Researcher: A loop glutamate stands out on this Brevibacillus NUDIX hydrolase, because every CDR of the starting nanobody reaches it.

The target is: MELLHVNVAYVLLYDPDADKVLMVQNEEHWSLPGGKREAGELLCDAAKREAMEETGLSVQVGQIVHVSEKVIGREFATFVTFMGEIVGGELGTTDSEIQASGKALPKQKS

The starting nanobody is: QVQLQESGGGLVQAGGSLRLSCAASGTNIRTRLVGWYRQAPGKERELVAGIKILGGTKYADSVKSRFTISRDNAKNTVYLQMNSLKPEDTAVYYCAASWVSLSDPDYWGQGTQVTVSS

Structure prediction before any mutation:
């Protein structure tokens, strides 16, 4: 049985002044902004697109800061997290139709 | 430590003008959303004008075309130019800096009183 290979891009957005990380809530779960890349899309562009769709923020992505893999059901998932920077927009100002809203949460230290 | 200090408030006759300043320290306003908010006695605080990281602006309908928000990155200062002032503009004016939303500021100034006499 052949598993479906998928790639998921996340972006880590951090405010050092307030020590906060931007998270999005999907139903009852919090995650970094992100999602599956679409056909023909680079992972960095998927991270930017998902951030805009989920938060209304325009982001610039930089270096990869984390990569992990997991088999979930019938999927072979690769998760790639980019370091990002907010360069425009405002949280919750887009017309996107997402179930969760973005929220700045304090960074967990240890 | 982020600090915001408003100045430029005072008493003015209707039809007059004032320029408010918000000097910031401990953060770079170039990387922040910055807003001017006002609160009249017995009313809720409301956003009057906001400026975003790339310079986009937004205004309350009640002040559109009369007020102009601007930013001087070299002076780390945000301004509110208020023209054609009306008695209903009387309020305490606050500046505030936000990371991601003008509706959820992280840092507030202490406020400056603007009083417009009829």
């Amino acid at each position: 049985m052949e598993l479906l290979h998928v790639n998921v891009a996340y972006v880590l957005l951090y405010d050092p002044d307030a020590d906060k990380v931007l998270m999005v809530q999907n139903e009852e779960h919090w995650s970094l902004p992100g999602g599956k890349r679409e056909a023909g899309e680079l992972l960095c562009d998927a991270a930017k697109r998902e951030a805009m769709e989920e938060t209304g923020l325009s982001v610039q992505v930089g270096q990869i800061v984390h990569v992990s893999e997991k088999v979930i059901g019938r999927e072979f998932a690769t998760f790639v997290t980019f370091m990002g920077e907010i360069v425009g927009g405002e949280l919750g100002t887009t017309d996107s139709e997402i179930q969760a809203s973005g929220k700045a949460l304090p960074k967990q230290k240890s | 430590q982020v600090q915001l200090q408003e100045s430029g408030g005072g008493l003015v006759q209707a039809g007059g003008s004032l320029r408010l300043s918000c000097a910031a320290s401990g953060t770079n306003i170039r990387t922040r959303l910055v807003g001017w908010y006002r609160q009249a006695p017995g009313k809720e605080r409301e956003l009057v004008a906001g400026i975003k990281i790339l310079g986009g602006t937004k205004y309350a309908d009640s002040v559109k075309s009369r007020f102009t928000i601007s930013r001087d990155n070299a002076k780390n200062t945000v301004y509110l130019q208020m023209n054609s002032l009306k008695p209903e503009d009387t309020a305490v004016y606050y500046c505030a800096a936000s990371w991601v939303s003008l509706s959820d500021p992280d840092y507030w100034g202490q406020g400056t009183q603007v009083t417009v006499s009829s």

How do they meet?

Modeller: That glutamate is E90. The site also includes the target's acidic pair D15 and D17, nearby K20, and a hydrophobic strand surface around L13, L22 and I86, where the binder's W99 lies. Numbering is sequential along each chain, not by an antibody scheme. All structures and outcomes here are computed predictions, not laboratory measurements.

Researcher: What does L33D+K58H+S101N+Y107I do to the nanobody?

Modeller: Predicted affinity falls sharply. Originally, binder L33 and K58 meet target E90 through packing and a salt bridge, S101 grazes that loop, and Y107 hydrogen-bonds to target D17's backbone. The candidate has no reliable pose. An acid beside E90 may repel it, but no single change can be blamed.

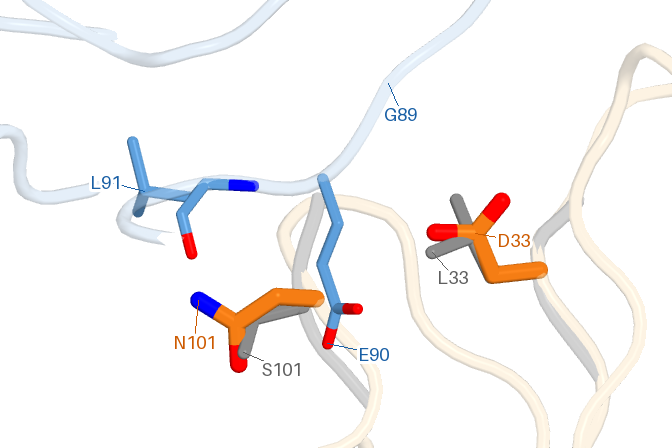
S101N and L33D are overlaid on the earlier pose near target G89, E90 and L91, with old side chains gray, new ones orange and target residues blue. The close-ups each come from a single predicted structure, whose polar contacts are dashed; the text follows the consensus of the predictions, so the two can differ.

Researcher: And R32Q+I53V+S101R+Y107R?

Modeller: It comes out far behind in the prediction. It alters binder R32, which forms salt bridges with target D15 and D17, and I53, which rests on target I86 and V87, along with both CDR3 positions. Losing the bridges could matter, but the new placement is too uncertain to tell.

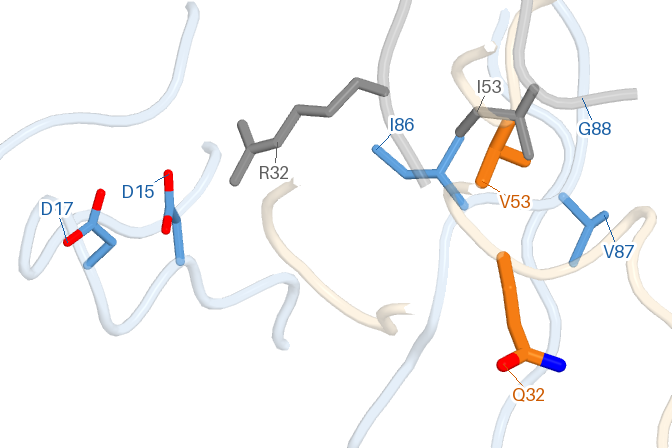
I53V and R32Q are shown with target D15, D17, I86 and V87.

Researcher: What about D106Q, in CDR3?

Modeller: Predicted binding is reduced. Binder D106 sits near the like-charged target D15 but pairs with target K20. Glutamine yields no dependable pose, suggesting that the salt bridge outweighs the repulsion.

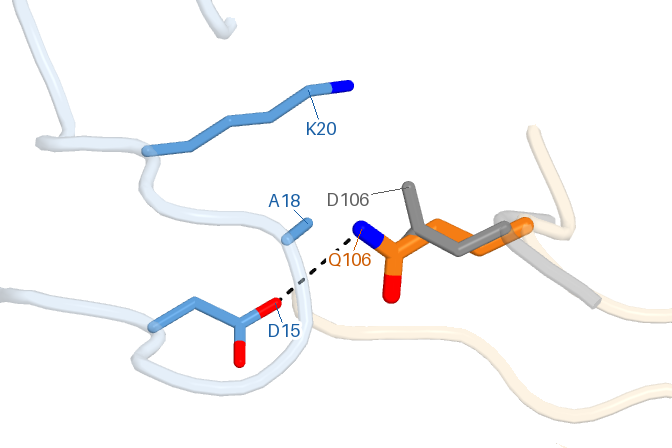
D106Q is shown with target D15, A18 and K20.

Researcher: How does R32L fare, in CDR1?

Modeller: It is a much poorer predicted binder. Leucine cannot replace arginine's salt bridges to target D15 and D17, and no convincing pose emerges. That acidic pair probably needs a positive partner.

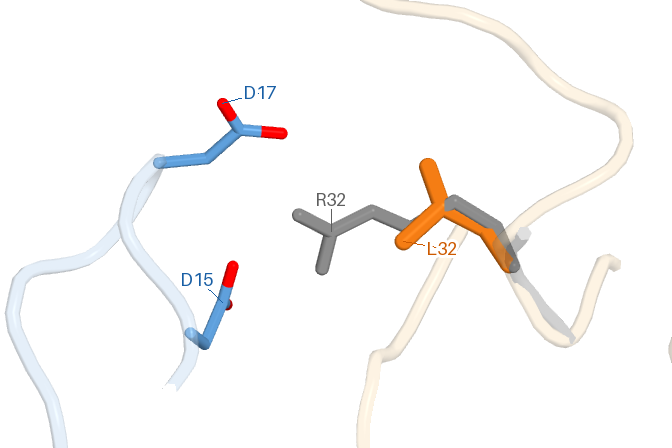
R32L is overlaid on the earlier pose beside target D15 and D17.

Researcher: What happens with K52L, in CDR2?

Modeller: The modelled interface improves, and this becomes the reference, the design that subsequent changes build on. Lysine lay against target E90 without a salt bridge; leucine only brushes G89 and E90, and binder V100 loses contact with target L57. These contacts don't explain the gain.

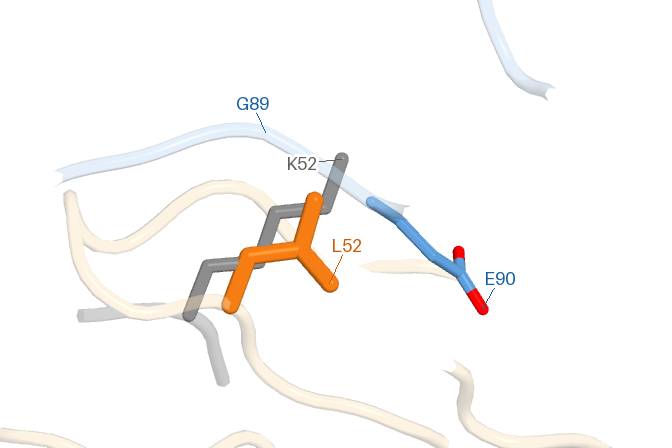
K52L is shown with target G89 and E90.

Researcher: And L54D, in the same loop?

Modeller: Predicted affinity rises, so D54 joins L52 in the reference. Both side chains rest against target G88. Aspartate may suit the exposed backbone there better, though no new contact demonstrates that.

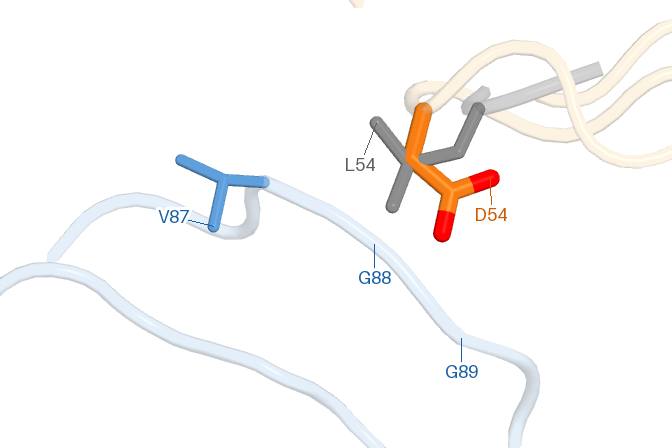
L54D is shown with target V87, G88 and G89.

Researcher: What comes of R32K+V100P+S103I+Y107H?

Modeller: It comes out ahead in the prediction, and all four changes carry forward. Binder K32 keeps the bridges to target D15 and D17. In CDR3, P100 settles against target A104, giving up valine's backbone hydrogen bond with target L91; proline has no backbone NH to donate. I103 loses serine's faint touch on target E90, while H107 lies against target D17, which tyrosine only grazed in the previous reference.

Elsewhere, binder R30 gains a salt bridge to target E85, D54 a hydrogen bond to target G89's backbone, and L52 packing against E90. Binder L33 and L102 lose their packing and hydrogen bond, respectively, with E90, and W99 leaves target V21. This candidate alone cannot apportion the credit.

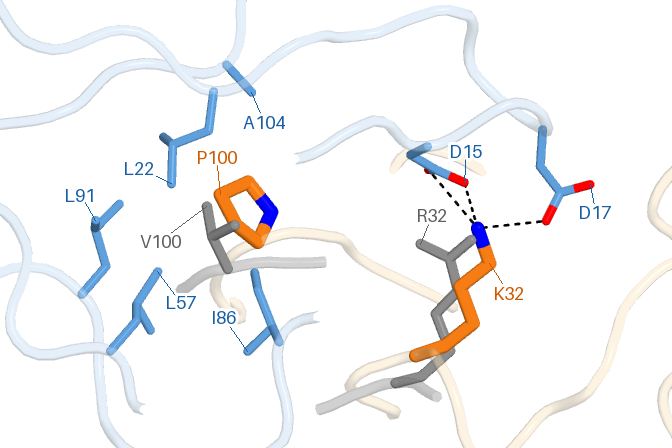
V100P and R32K are shown with target D15, D17, L57, L91 and A104.

Researcher: What does L52W do?

Modeller: The modelled interface deteriorates. Tryptophan lies against target E90 just as leucine does, so the contacts offer no clear cause. The extra bulk may be awkward beside this loop.

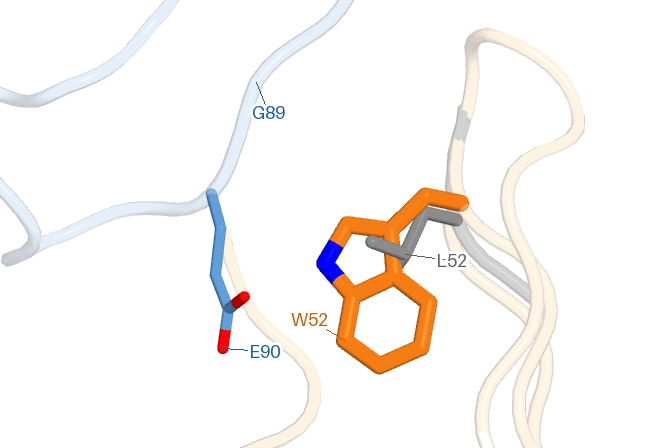
L52W is shown with target G89 and E90.

Researcher: And P100A?

Modeller: Predicted affinity falls. Alanine trades target A104 for packing and a restored backbone hydrogen bond with target L91. Some packing returns elsewhere, but the binder loses R30's bridge to E85 and the hydrogen bonds from D54 to G89 and W99 to K20. Proline may hold CDR3 in a shape that supports those links to the target.

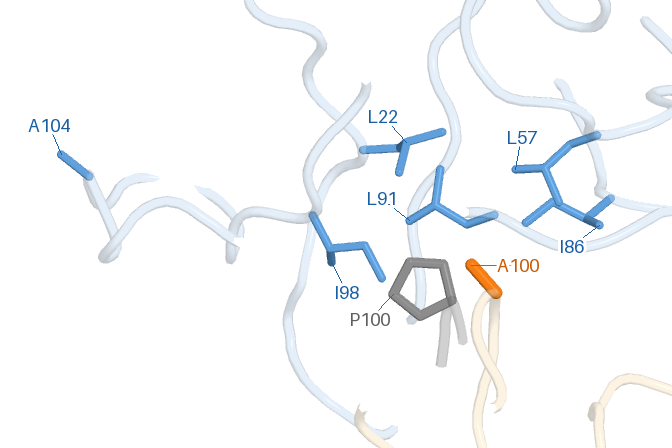
P100A is shown with target L22, L57, L91 and A104.

Researcher: How about R30Q+I53V+S101L+D106N?

Modeller: Predicted binding is greatly reduced. The changes remove the charges that pair with target E85 and K20, trim the side chain on target I86 and V87, and enlarge the one against target L91. With no trustworthy pose and all four made together, their effects cannot be separated.

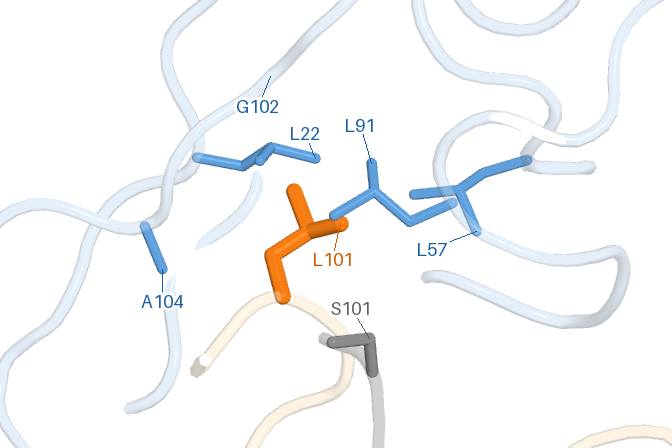
S101L is overlaid on the earlier pose near target L22, L57, L91 and A104.

Researcher: What about W99F, in CDR3?

Modeller: It falls far behind in the prediction. Tryptophan spans target L13, Y14, D15, K20, L22, I86 and A104, whereas the phenylalanine candidate cannot be placed reliably. The smaller ring probably covers too little of this surface.

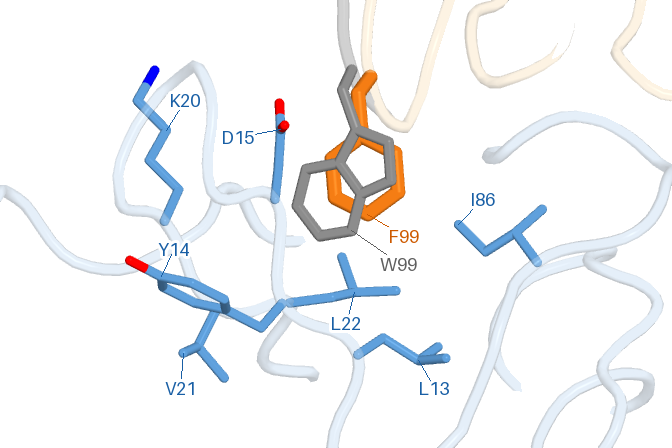
W99F is shown with target L13, Y14, D15, K20, L22 and I86.

Researcher: And H107G?

Modeller: It is a poorer predicted binder. Glycine gives up histidine's contact with target D17. Binder K32 also loses its packing there, and D106 parts from target A18 and K20, so histidine may steady its neighbours.

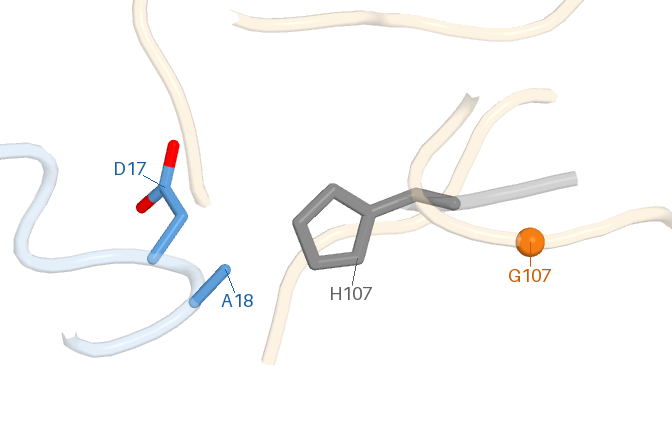
H107G is shown with target D17 and A18.

Researcher: How does W99K compare with the reference?

Modeller: Predicted affinity drops steeply. Of tryptophan's target partners, lysine keeps only D15 and I86. Binder L33 and P100 gain contacts, but R30's salt bridge and D54's hydrogen bond disappear. Together with the phenylalanine result, this points to a need for a broad ring.

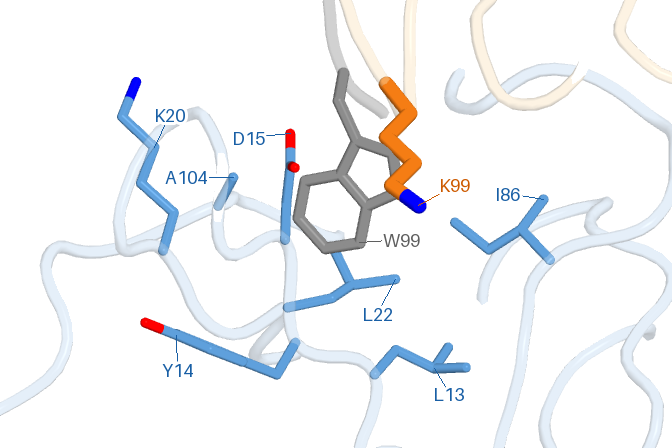
W99K is shown with target L13, D15, L22, I86 and A104.

Researcher: What does S101D do, further along CDR3?

Modeller: Predicted binding is reduced. Both residues touch target L91, so contacts alone don't explain it. A negative charge may be unwelcome against that leucine and near target E90.

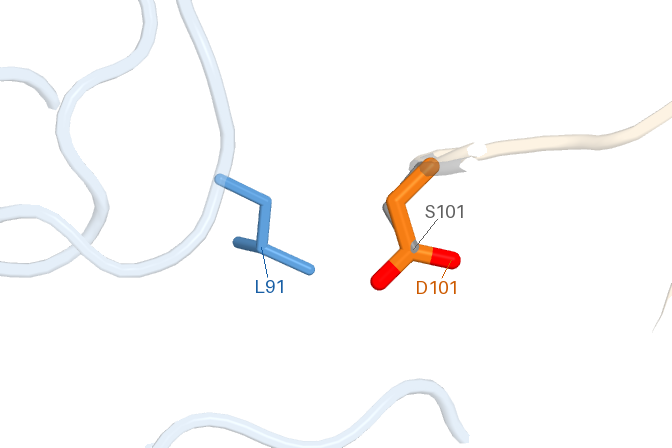
S101D is shown with target L91.

Researcher: And K32Y?

Modeller: The modelled interface deteriorates badly. Tyrosine replaces the salt bridges to target D15 and D17 with hydrogen bonds, the pose shifts, and binder R30 loses target E85. A neutral donor seems a poor substitute for a charge here.

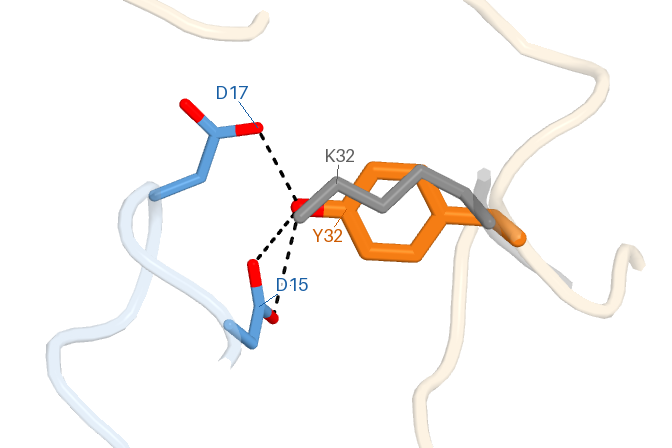
K32Y is shown with target D15 and D17.

Researcher: What about K32R, restoring the starting residue?

Modeller: It comes out far behind in the prediction. Arginine makes the same bridges to target D15 and D17, leaving the drop unexplained by contacts. The reversal does isolate a preference for lysine in this background, perhaps because its compact charged tip fits better.

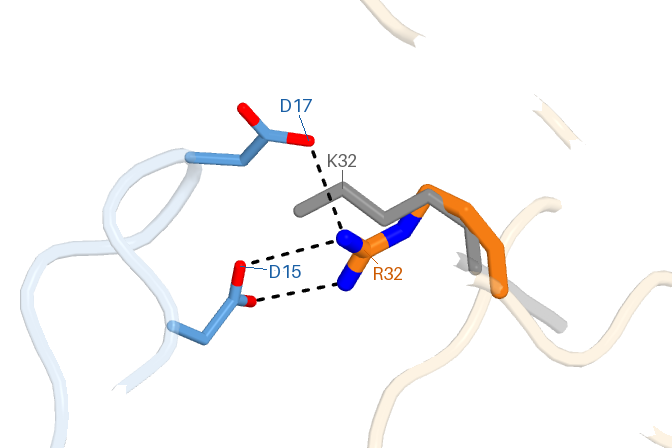
K32R is shown with target D15 and D17.

Researcher: Which design is best overall?

Modeller: The reference carrying R32K+K52L+L54D+V100P+S103I+Y107H. It is a far better predicted binder than the start, with a confidently modelled interface.

Its sequence is: QVQLQESGGGLVQAGGSLRLSCAASGTNIRTKLVGWYRQAPGKERELVAGILIDGGTKYADSVKSRFTISRDNAKNTVYLQMNSLKPEDTAVYYCAASWPSLIDPDHWGQGTQVTVSS

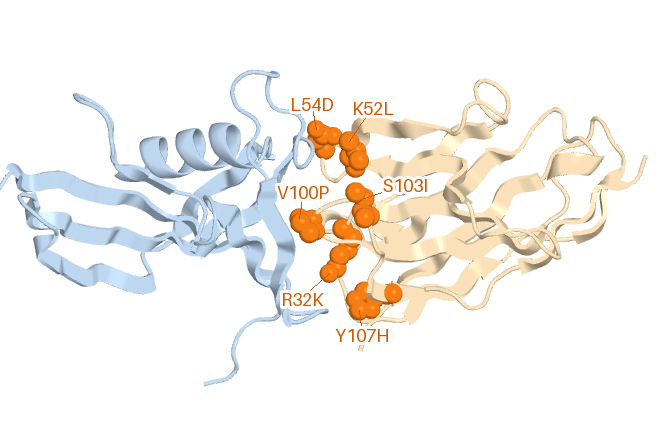
The final complex shows the target pale blue, the binder pale orange and side chains that differ from the start as orange spheres.

Researcher: What does this target want from a binder?

Modeller: The predictions most clearly favor tryptophan at binder position 99, covering the target's hydrophobic strands, and lysine at 32, facing target D15 and D17. Around these, they favor aspartate at 106 for target K20, histidine at 107 against D17, and proline at 100 against A104. Along the target's G88 to E90 loop, they prefer leucine at 52 and aspartate at 54. Binder R30 and K58 add salt bridges and I53 adds hydrophobic packing, though no candidate tests them alone.

The predictions disfavor phenylalanine or lysine at 99, neutral residues at 32, and even arginine there in the final background. They also argue against neutralizing 106, putting tryptophan at 52 or an acid at 101, and reducing 100 to alanine or 107 to glycine.